User: The target is YDL144C, an uncharacterized Saccharomyces cerevisiae protein: MSRILVIGAGGVGVITALSLWLKKESDVSLVVRSDYDRVLKHGYTIESCDYGRLEGWRPHHIYSSVEDAASAADNQGYNYIVVTTKNIIDGPVNSRVSNIIRPVLEKNKELHGPQLTTHILLVQNGIDIEKEIWAEFPREQYRYTVLSGIQLIGSTKIGSGHISQVGQDHLSCGAFDPQDAAAIQAANDFVRMYSNEGQNFVEFDPRVRYSRWKKLLYNAAINTSTALVGLDVPRCLEFGVNKKSTEIEVFHPAMREIIAIAASEGIIIEEEFITMFTEITRKKVFKPSMCVDCEKGQLMELEVILGNPIRIAKRNGVATPTLSILYNLLVLVQAKLKERKGLLKFDEKTATLVDE

The starting binder is a nanobody: EVQLVESGGGLVKPGGSLRLSCAASGRPFSSYAAAWFRQAPGKEREFVSAISSGGSTYYADSVKGRFTISRDNAKNSLYLQMNSLRAEDTAVYYCAAKYSLTYHWGQYDYWGQGTLVTVSS

This is the structural model for those sequences.
């Protein structure tokens, strides 16, 4: 029986824990930060289009922090660490994924040495998100694999301990290193453990890098633009000059730049996806996740969605005029969010940033 | 855009077998996840079986062990082999497809018009 630690208790994380729990093949632990006391006392109320209505639900274990999950007296080591948190690499140092998972990796190593391979599943947006893991945890000292999860689900925390899932759960899971047989096996095993007999849709992804770059067409062009202006996708398209300027002057050029960057890394994305991604939400009045995060006063996944591709572009000599404008404006939006959260201070008397 | 057309429905006695087919056209089927749903008269549509673009299969409890989903990407076709049929399996069966990277606010994007399966003595 696999021991699984799910980190992040937003709409995605809770449904992930629920799906694994329902399969009855896993020992499921969930890190529940701000809602810990409420969930401990009352459990979750879940209204799910896939899994039905549950009241008072908890996974097998809940913890208020990753440190507590690692330090638990009955911890026998986690086979899987599933990270569903937002990846804010320009945020507080303790919010870096490597720092979040370190207590569990260190405890697994203490308990099992080289006998337990830890499977780290990153259910996060963006590209190059695995590189921090490789850099911080040398393979000579740690036994792990890094897996990619692209989860397409309409699941939202609508209150403390209350989850609403209105979009069917779709997960694509694969290995970041396509030559790592242990990672490939672990991804296939996770697909089996997550699958709930047609209540959800789960598949193995044999081409993780291609899939992430393809999804980035939408994330880098549309998530960013909607977050910048605070509008849903149909409004962005309809409010453009002649109802065309947003797609012609913003979305399409940004997507073409992503395609060029991916090509410079040996990943060929078909140009018809520009049209496909522009059209799939044209008639759907909703705000993409980055826009929602911004409106909630939460930091955006800015670096993994825009910063990383722009850095690759600079290294490979690819021009990114559209992406660079979007990025630099969103850096200001991110700074505004950080200031409101007390993570950044501006001295109005000197008109300068307070250091640190 | 994908178009889906089901065939192979008909009348069959309890305990019999039937094979449904779904022909896809418009775009390469290999990029799509596909599924079978069914709707009995007076009931809500229910999930029957799904197959991912990579070939992983899923079955509703009510059909597990009796039905087999398969796909032939070269022929742009999806199949449902139904064995040990019961009266409760009587329904209109629908083929559905979803482009593998379609954004998550939709479920299956493309649906056929359905084929009727009647299981009766």
């Amino acid at each position: 029986m696999s021991r699984i630690l799910v980190i992040g208790a937003g709409g995605v994380g809770v449904i992930t824990a629920l799906s694994l729990w329902l399969k009855k093949e896993s020992d499921v632990s969930l890190v529940v930060r701000s809602d810990y006391d409420r969930v401990l006392k009352h459990g979750y109320t879940i209204e799910s289009c896939d899994y039905g209505r549950l009241e008072g639900w908890r996974p097998h274990h809940i913890y208020s922090s990753v440190e507590d999950a690692a330090s638990a007296a009955d911890n026998q080591g986690y086979n899987y660490i599933v990270v569903t948190t937002k990846n804010i690499i320009d945020g507080p140092v303790n919010s870096r994924v490597s720092n979040i998972i370190r207590p569990v990796l260190e405890k697994n190593k203490e308990l099992h040495g080289p006998q337990l391979t830890t499977h780290i599943l990153l259910v996060q947006n963006g590209i190059d998100i695995e590189k921090e893991i490789w850099a911080e945890f040398p393979r000579e000292q740690y036994r792990y694999t890094v897996l990619s999860g692209i989860q397409l689900i309409g699941s939202t925390k609508i209150g403390s301990g209350h989850i609403s899932q209105v979009g069917q759960d779709h997960l694509s899971c694969g290995a970041f290193d396509p030559q790592d047989a242990a990672a490939i096996q672990a991804a296939n095993d996770f697909v089996r453990m997550y699958s709930n007999e047609g209540q959800n849709f789960v598949e193995f992804d044999p081409r993780v890098r291609y899939s992430r770059w393809k999804k980035l067409l939408y994330n880098a062009a549309i998530n960013t633009s909607t977050a910048l202006v605070g509008l849903d996708v149909p409004r962005c398209l309809e409010f453009g000059v002649n109802k065309k300027s947003t797609e012609i002057e913003v979305f399409h050029p940004a997507m073409r730049e992503i395609i060029a960057i991916a090509a410079s890394e040996g990943i060929i994305i078909e140009e018809e996806f520009i049209t496909m991604f522009t059209e799939i939400t044209r008639k759907k009045v909703f705000k993409p996740s980055m826009c929602v995060d911004c409106e909630k006063g939460q930091l955006m996944e800015l670096e993994v969605i825009l910063g990383n591709p722009i850095r690759i572009a600079k290294r490979n000599g690819v021009a990114t005029p559209t992406l660079s404008i979007l990025y630099n404006l969103l850096v200001l939006v991110q700074a505004k969010l950080k200031e409101r959260k007390g993570l950044l201070k501006f001295d109005e008397k000197t008109a300068t940033l307070v250091d640190e | 855009e994908v178009q889906l057309v089901e065939s192979g429905g008909g009348l069959v006695k309890p305990g019999g077998s039937l094979r449904l087919s779904c022909a896809a056209s418009g775009r390469p089927f290999s990029s799509y996840a596909a599924a079978w749903f069914r709707q009995a008269p007076g009931k809500e549509r229910e999930f029957v079986s799904a197959i991912s673009s990579g070939g992983s299969t899923y079955y509703a409890d009510s059909v597990k062990g009796r039905f087999t989903i398969s796909r032939d990407n070269a022929k742009n076709s999806l199949y449902l082999q139904m064995n040990s049929l019961r009266a409760e399996d009587t329904a209109v069966y629908y083929c559905a497809a979803k482009y593998s990277l379609t954004y998550h606010w939709g479920q299956y994007d493309y649906w056929g018009q359905g084929t009727l399966v009647t299981v009766s003595s």

How does it sit on the target?

Advisor: It has no reliable placement. All structures and binding outcomes here are computed predictions, not measurements. Numbering runs sequentially along each chain, without an antibody scheme, and every change is in the binder.

User: What do Tyr58Thr in CDR2, with Ser100Pro and His104Asn in CDR3, do to binding?

Advisor: The original residues have no dependable contacts, and predicted binding stays just as poor. The mutant also lacks a settled pose, so the starting design remains the parent sequence.

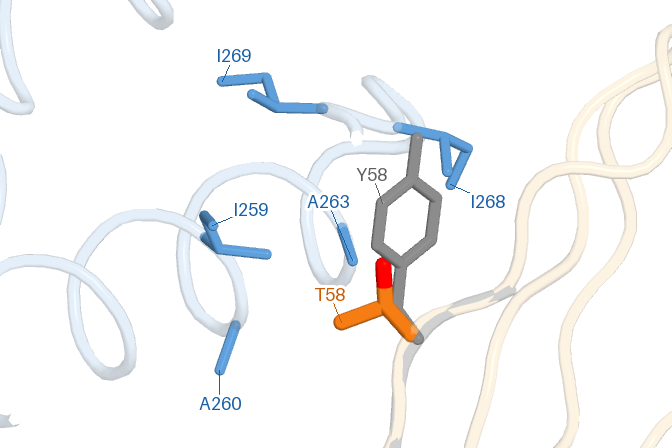
Tyr58Thr near target Ile259, Ala263 and Ile268, with the parent overlaid on the mutant's pose, the old side chain gray, the new orange and the target blue. Throughout, dashed lines are the polar contacts of just the one model drawn; only those that persist from model to model count as bonds in the text.

User: Would Tyr58Thr be worth keeping with Tyr103Phe and His104Ser in CDR3?

Advisor: Not especially; predicted binding is equally poor. Removing a hydroxyl at 103 and shrinking the other two side chains yields no trustworthy interface.

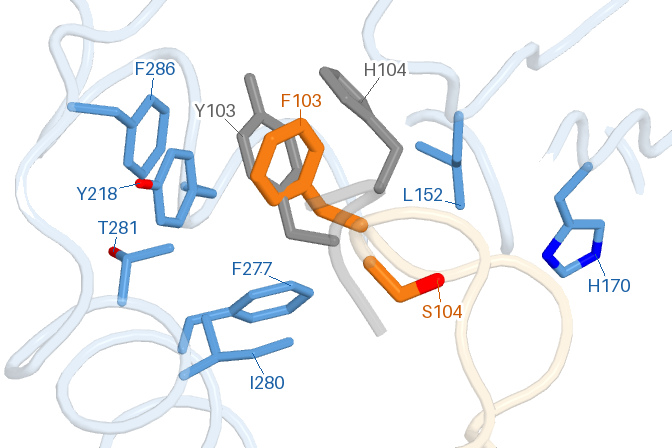
Tyr103Phe and His104Ser near target Tyr218, Phe277 and Phe286.

User: Tell me whether Ala50Thr and Tyr58Ile, both in CDR2, affect binding.

Advisor: They don't appear to; the prediction is no better. An aliphatic side chain at 58 fails to settle the binder, at least alongside Thr50.

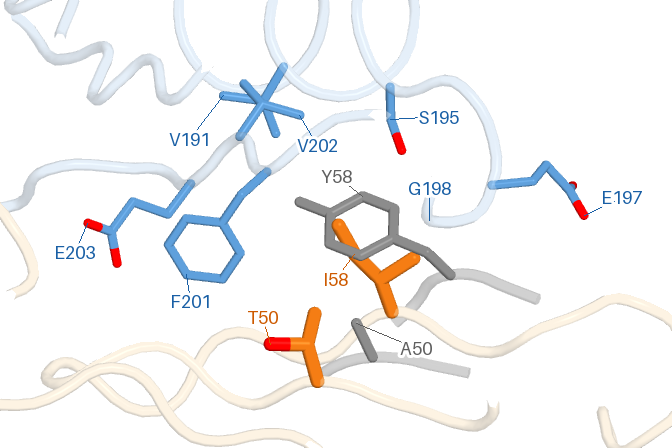
Ala50Thr and Tyr58Ile near target Val191, Phe201 and Val202.

User: With Ser52Arg and Ser53Asn in CDR2, is binding tightened or loosened?

Advisor: Seemingly neither. With these larger polar side chains, modelled binding stays poor and the placement uncertain.

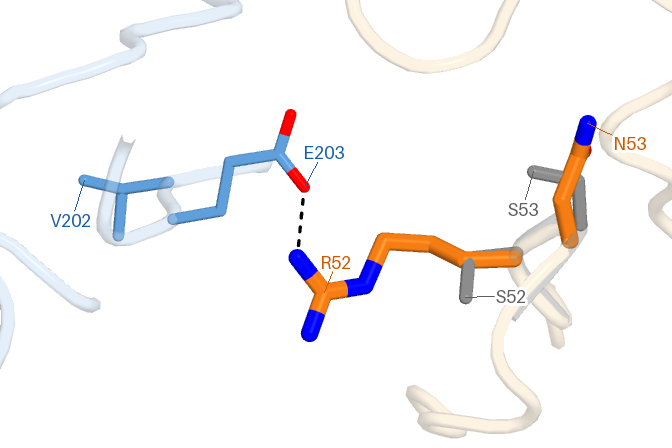
Ser52Arg and Ser53Asn near target Val202 and Glu203, with the parent overlaid.

User: True or false: Tyr58Thr with Gln107Glu in CDR3 strengthens binding.

Advisor: False; predicted binding is essentially unchanged, with no dependable contacts to interpret. The parent sequence is still the starting design.

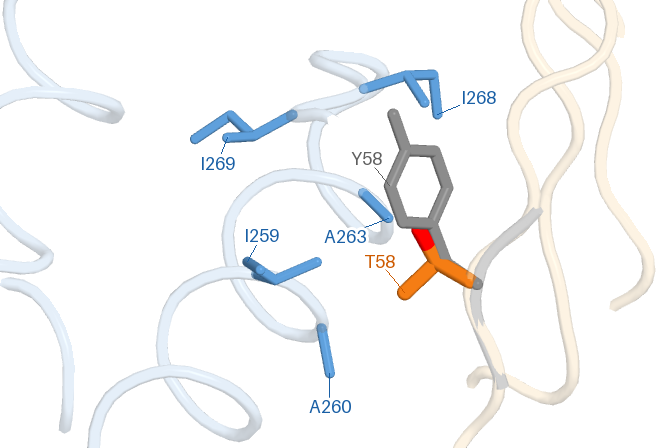
Tyr58Thr near target Ile259, Ala263 and Ile268, with the parent overlaid.

User: What do Ser56Arg and Tyr58Val in CDR2 do?

Advisor: They strengthen predicted binding, and this mutant becomes the parent sequence. A definite pose appears: Arg56 lies against target Glu270 and forms a salt bridge with Glu272, while Val58 nestles among target Ile259, Ala260, Ala263 and Ile268. A positive charge probably suits the acidic stretch, and a compact hydrophobic group the neighboring nonpolar patch, though neither change is tested alone.

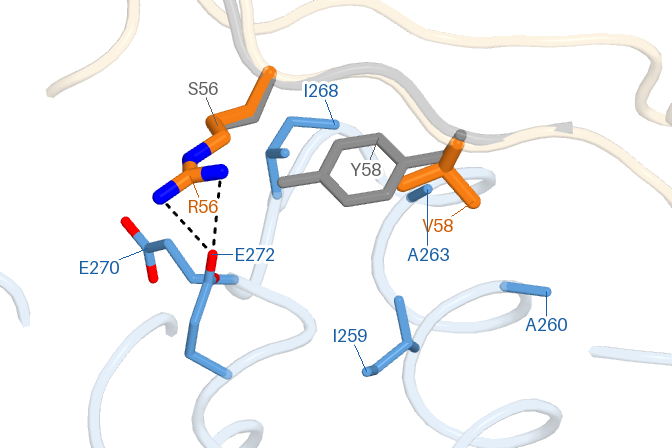
Ser56Arg and Tyr58Val near target Ile259, Ile268, Glu270 and Glu272, with the parent overlaid.

User: Ser52 now rests on target Ile268, and Gly106 in CDR3 grazes target Arg209. Would Ser52Asn with Gly106Gln be worth keeping?

Advisor: No, predicted binding declines and the pose becomes uncertain. Both changes add bulk, so either position may be short of room.

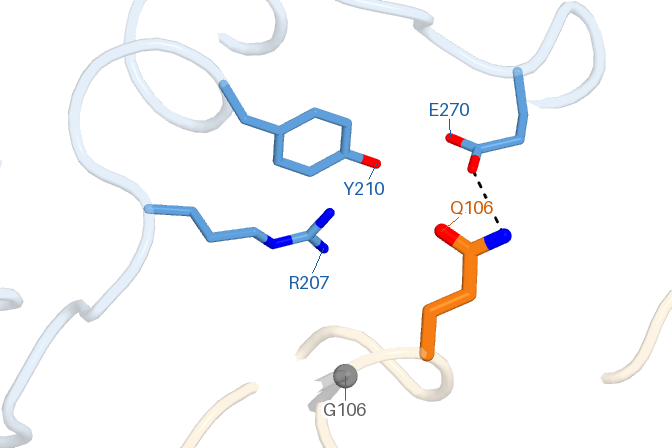
Gly106Gln near target Arg207, Tyr210 and Glu270, with the parent overlaid.

User: Tell me whether Ser52Asn with Val58Thr affects binding, given that both old residues touch target Ile268.

Advisor: It seems to: modelled binding weakens, and the placement is lost. Threonine resembles valine in shape but would put a hydroxyl into the nonpolar patch. Asn52, shared with the previous mutant, could equally be responsible.

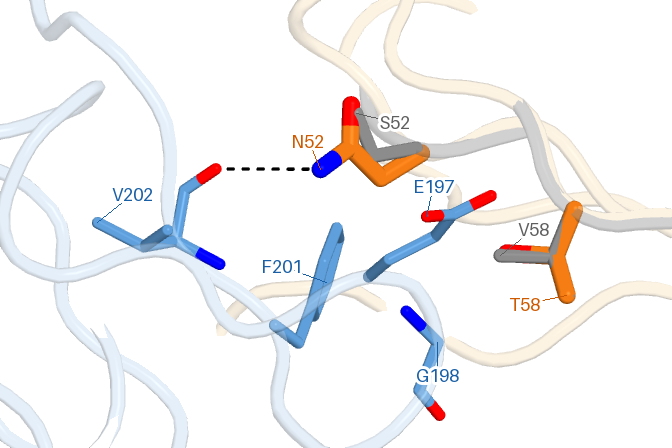
Ser52Asn and Val58Thr near target Glu197, Phe201 and Val202, with the parent overlaid.

User: With Arg56Ser, Val58Thr and, in CDR3, Trp105Tyr, is binding tightened or loosened?

Advisor: Arg56 and Val58 hold the acidic and nonpolar patches, while Trp105 has no steady partner. Binding is predicted to loosen, leaving no reliable pose. Losing the salt bridge and making position 58 more polar are plausible causes. The parent sequence keeps Arg56 and Val58.

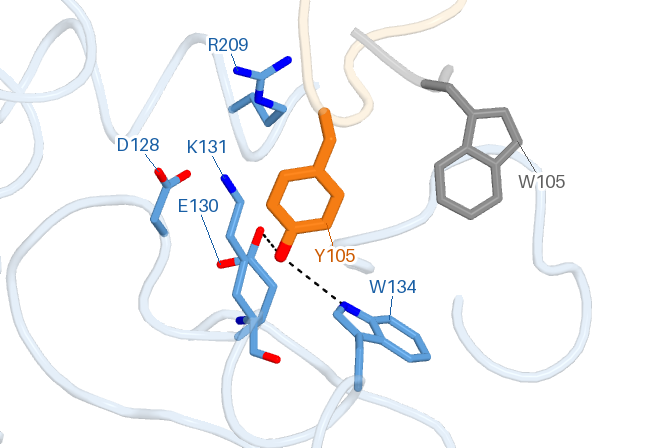
Trp105Tyr near target Glu130, Lys131 and Trp134, with the parent overlaid.

User: True or false: Ser100Pro, Trp105Phe and Tyr108Trp, all in CDR3, strengthen binding.

Advisor: Of these, only Tyr108 has steady contacts, hydrogen bonding to the backbone of target Ala263 and Gly266 and lying along Ser264 to Gly266. The claim is false; predicted binding gets weaker. With no dependable pose, the contacts cannot say which change is responsible.

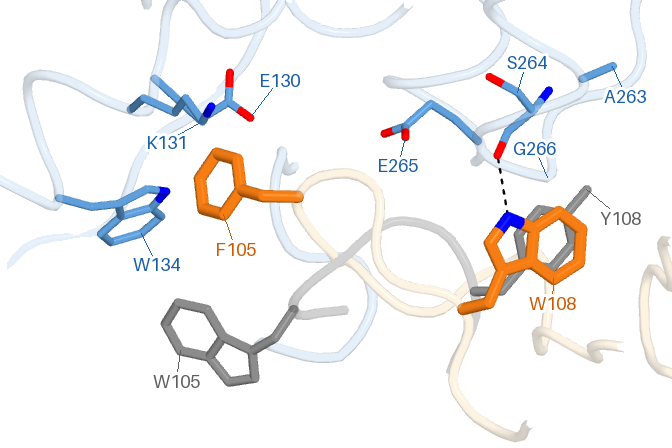
Trp105Phe and Tyr108Trp near target Trp134, Ser264 and Glu265.

User: What do Ser100Pro, Leu101Lys and Gln107Glu in CDR3 do?

Advisor: Ser100 has no steady partner, Leu101 brushes target Pro178, and Gln107 hydrogen bonds to target Asn316. The changes strengthen predicted binding and all join the parent sequence. Glu107 now forms a salt bridge with target Arg209, although it also lies against the like-charged Glu265. Lys101 still only brushes Pro178, and Pro100 has no lasting contact. The new charge pair may help, as may proline stiffening the loop.

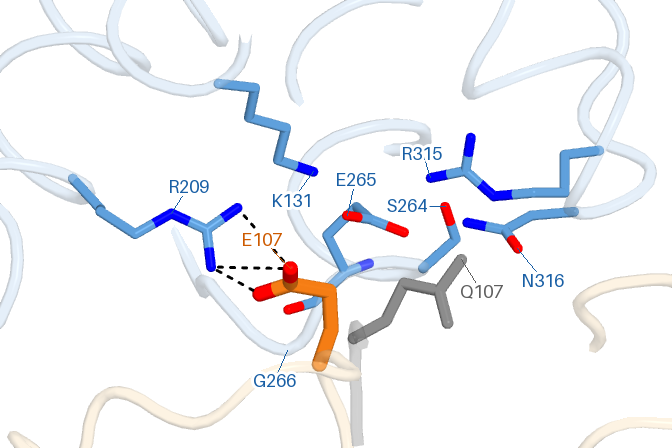
Gln107Glu near target Arg209, Glu265 and Asn316.

User: His104 has no steady contact. Would His104Thr be worth keeping?

Advisor: Not especially; computed binding barely changes. Thr104 hydrogen bonds through its backbone to target Arg209, while binder Tyr108 loses its packing against target Glu265, perhaps an even trade.

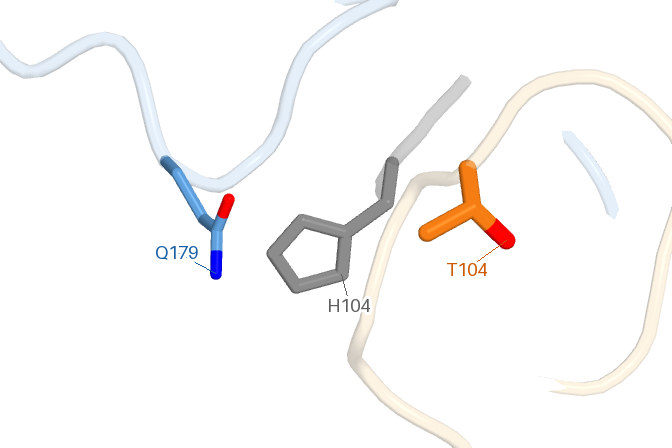
His104Thr near target Gln179.

User: Tell me whether Arg27Phe and Pro28Thr in CDR1, with His104Asn, affect binding. None of the old residues consistently touches the target.

Advisor: They don't appear to in the prediction, so they are not kept. The new residues find no partners either. Elsewhere, binder Tyr103 packs against target Glu130, while binder Lys98 nears target Arg209, a possibly offsetting repulsion.

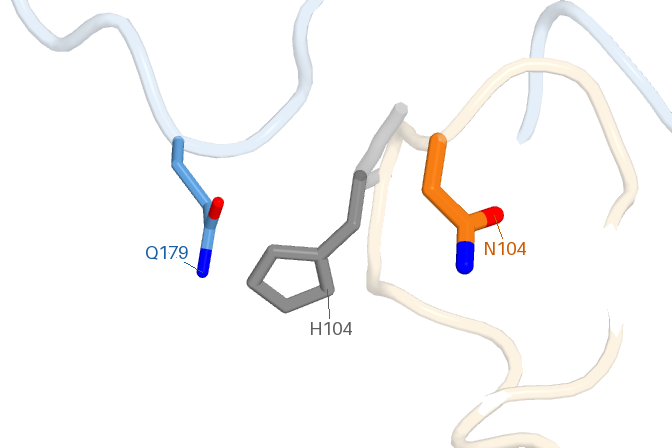
His104Asn near target Gln179.

User: With framework Asp61Glu and Tyr108Trp, is binding tightened or loosened?

Advisor: Asp61 has no steady partner; Tyr108 bonds to the backbone of target Ala263 and lies along Ser264 to Gly266. Predicted binding moves neither way, and the parent sequence stands. Trp108 keeps that packing but bonds to the Ser264 backbone, while Glu61 stays uninvolved. Binder Tyr103 trades its hydrogen bond to target Glu130 for ones to Asp177 and Gln179, binder Arg56 loses its salt bridge, and Lys98 again nears target Arg209. Gains and losses may cancel.

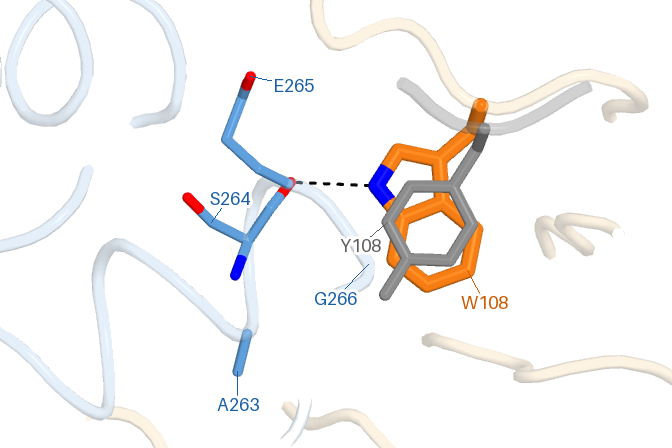
Tyr108Trp near target Ala263, Ser264, Glu265 and Gly266.

User: True or false: Pro28Thr with His104Lys, at two positions without steady contacts, strengthens binding.

Advisor: True, predicted binding improves, and both enter the parent sequence. Neither new residue gains a lasting partner, so the contacts don't explain the gain.

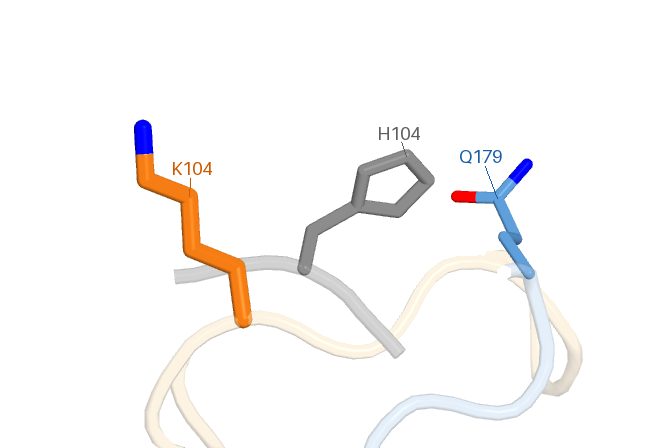
His104Lys near target Gln179.

User: What do Arg27Phe and Ser31Asp in CDR1, with Tyr99Thr and Glu107Gln in CDR3, do?

Advisor: Only Glu107 reaches the target, by now just grazing Glu265. The set strengthens modelled binding and is carried forward. Gln107 lightly touches target Glu265 and Arg315, the other three still lack partners, and binder Tyr103 gains packing against target Glu130. Removing a negative charge beside Glu265 may help once the salt bridge to Arg209 is absent, but the four changes share the credit.

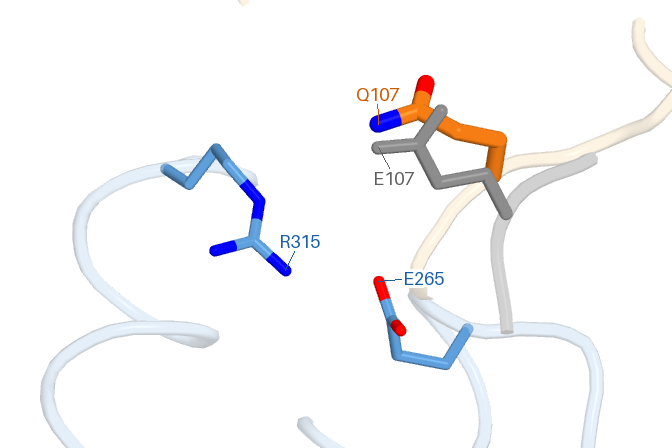
Glu107Gln near target Glu265 and Arg315.

User: Ala35 in CDR1 has no steady target contact. Would Ala35Ser be worth keeping?

Advisor: No, predicted binding declines slightly. Ser35 has no target partner either, and binder Tyr103 gains packing against target Phe176, so the contacts leave this small loss unexplained.

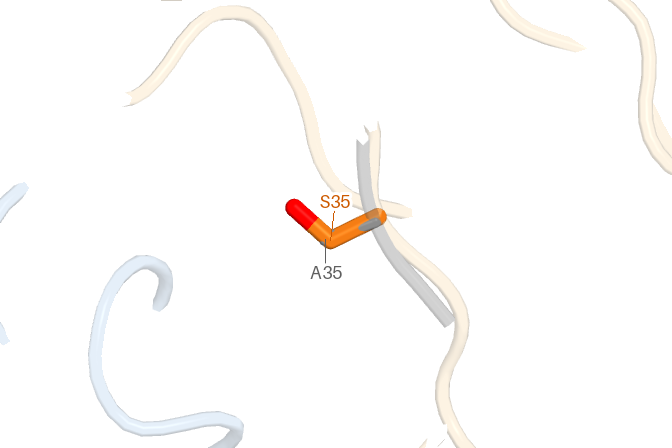
Ala35Ser, with no target residue close enough to draw.

User: Tell me whether Ala33Val in CDR1 and framework Lys64Arg affect binding.

Advisor: Ala33 just reaches target Gly266, and Lys64 forms a salt bridge with target Glu271. The pair seems to matter: predicted binding improves, and both are kept. Val33 fits against target Gly266 and Ile268, whereas Arg64 lacks the salt bridge here and only skims target Arg256. Fuller nonpolar packing at 33 is a plausible reason, though it is not isolated.

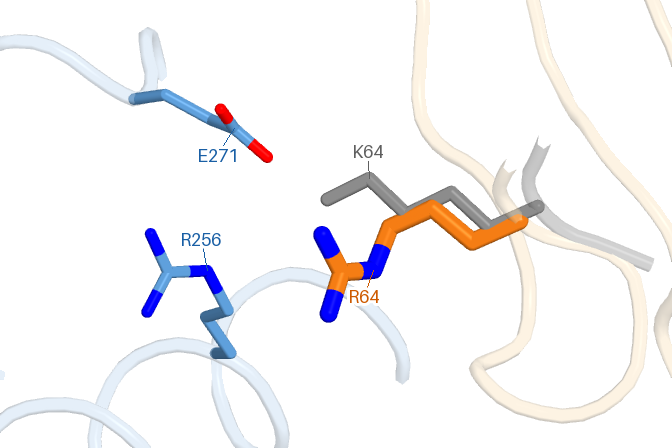
Lys64Arg near target Arg256 and Glu271.

User: With Thr99Asn and Tyr108Trp, is binding tightened or loosened?

Advisor: Thr99 has no steady partner; Tyr108 bonds to the backbone of target Ala263 and touches Ser264 and Gly266. Binding is tightened, by the look of the prediction, and both changes are kept. Trp108 bonds to the Ser264 backbone and covers Ser264 to Gly266, while Asn99 has no lasting contact. Binder Lys98 gains a hydrogen bond to the backbone of target Glu265, and binder Trp105 one to target Glu130. Earlier mutants carrying Trp108 fare worse or no better, so the benefit may depend on Asn99 or the surrounding loop.

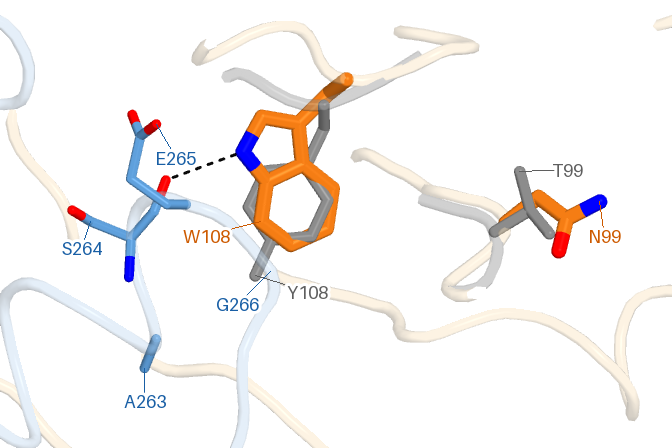
Thr99Asn and Tyr108Trp with target Ala263, Ser264, Glu265 and Gly266.

User: Which design is best overall?

Advisor: That last mutant, predicted to bind far better than the start and with a well-defined interface: EVQLVESGGGLVKPGGSLRLSCAASGFTFSDYVAAWFRQAPGKEREFVSAISSGGRTVYADSVRGRFTISRDNAKNSLYLQMNSLRAEDTAVYYCAAKNPKTYKWGQWDYWGQGTLVTVSS

It carries Arg27Phe, Pro28Thr, Ser31Asp, Ala33Val, Ser56Arg, Tyr58Val, Lys64Arg, Tyr99Asn, Ser100Pro, Leu101Lys, His104Lys and Tyr108Trp.

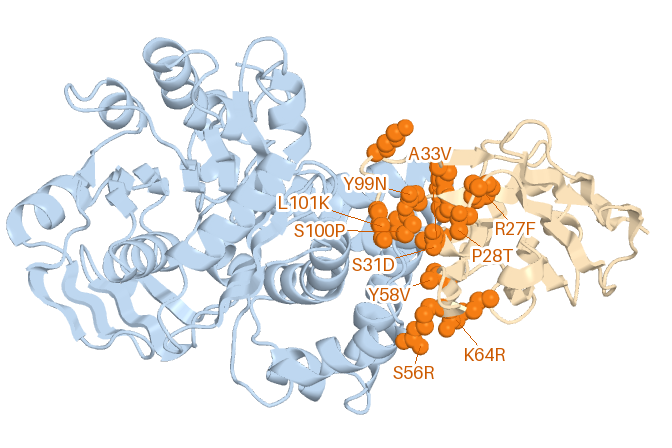
The final complex, with the target pale blue, the binder pale orange and side chains that differ from the start as orange spheres.

User: What does this target want from a binder?

Advisor: The predictions favor compact side chains around target Ile268: valines at binder 33 and 58, and serine at 52. Beside them they favor positive charges, with Arg56 pairing with target Glu272 and Arg64, in the final complex, with Glu271. Framework Phe37 and Phe47 add aromatic packing around target Ser264, and the Phe47 backbone bonds to target Asn316 and Gly317.

In CDR3, they favor aromatics that can also hydrogen bond: Tyr103 and Trp105 against target Glu130 and Trp134, and Trp108, in a suitable loop, along target Ser264 to Gly266. Binder Lys104 and Gly106 contribute backbone hydrogen bonds to target Arg209 and Glu265, respectively.

The predictions disfavor mutants that enlarge 52 or 106, put threonine at 58, remove Arg56 or replace Trp105, although each of those warnings rests on changes made in combination.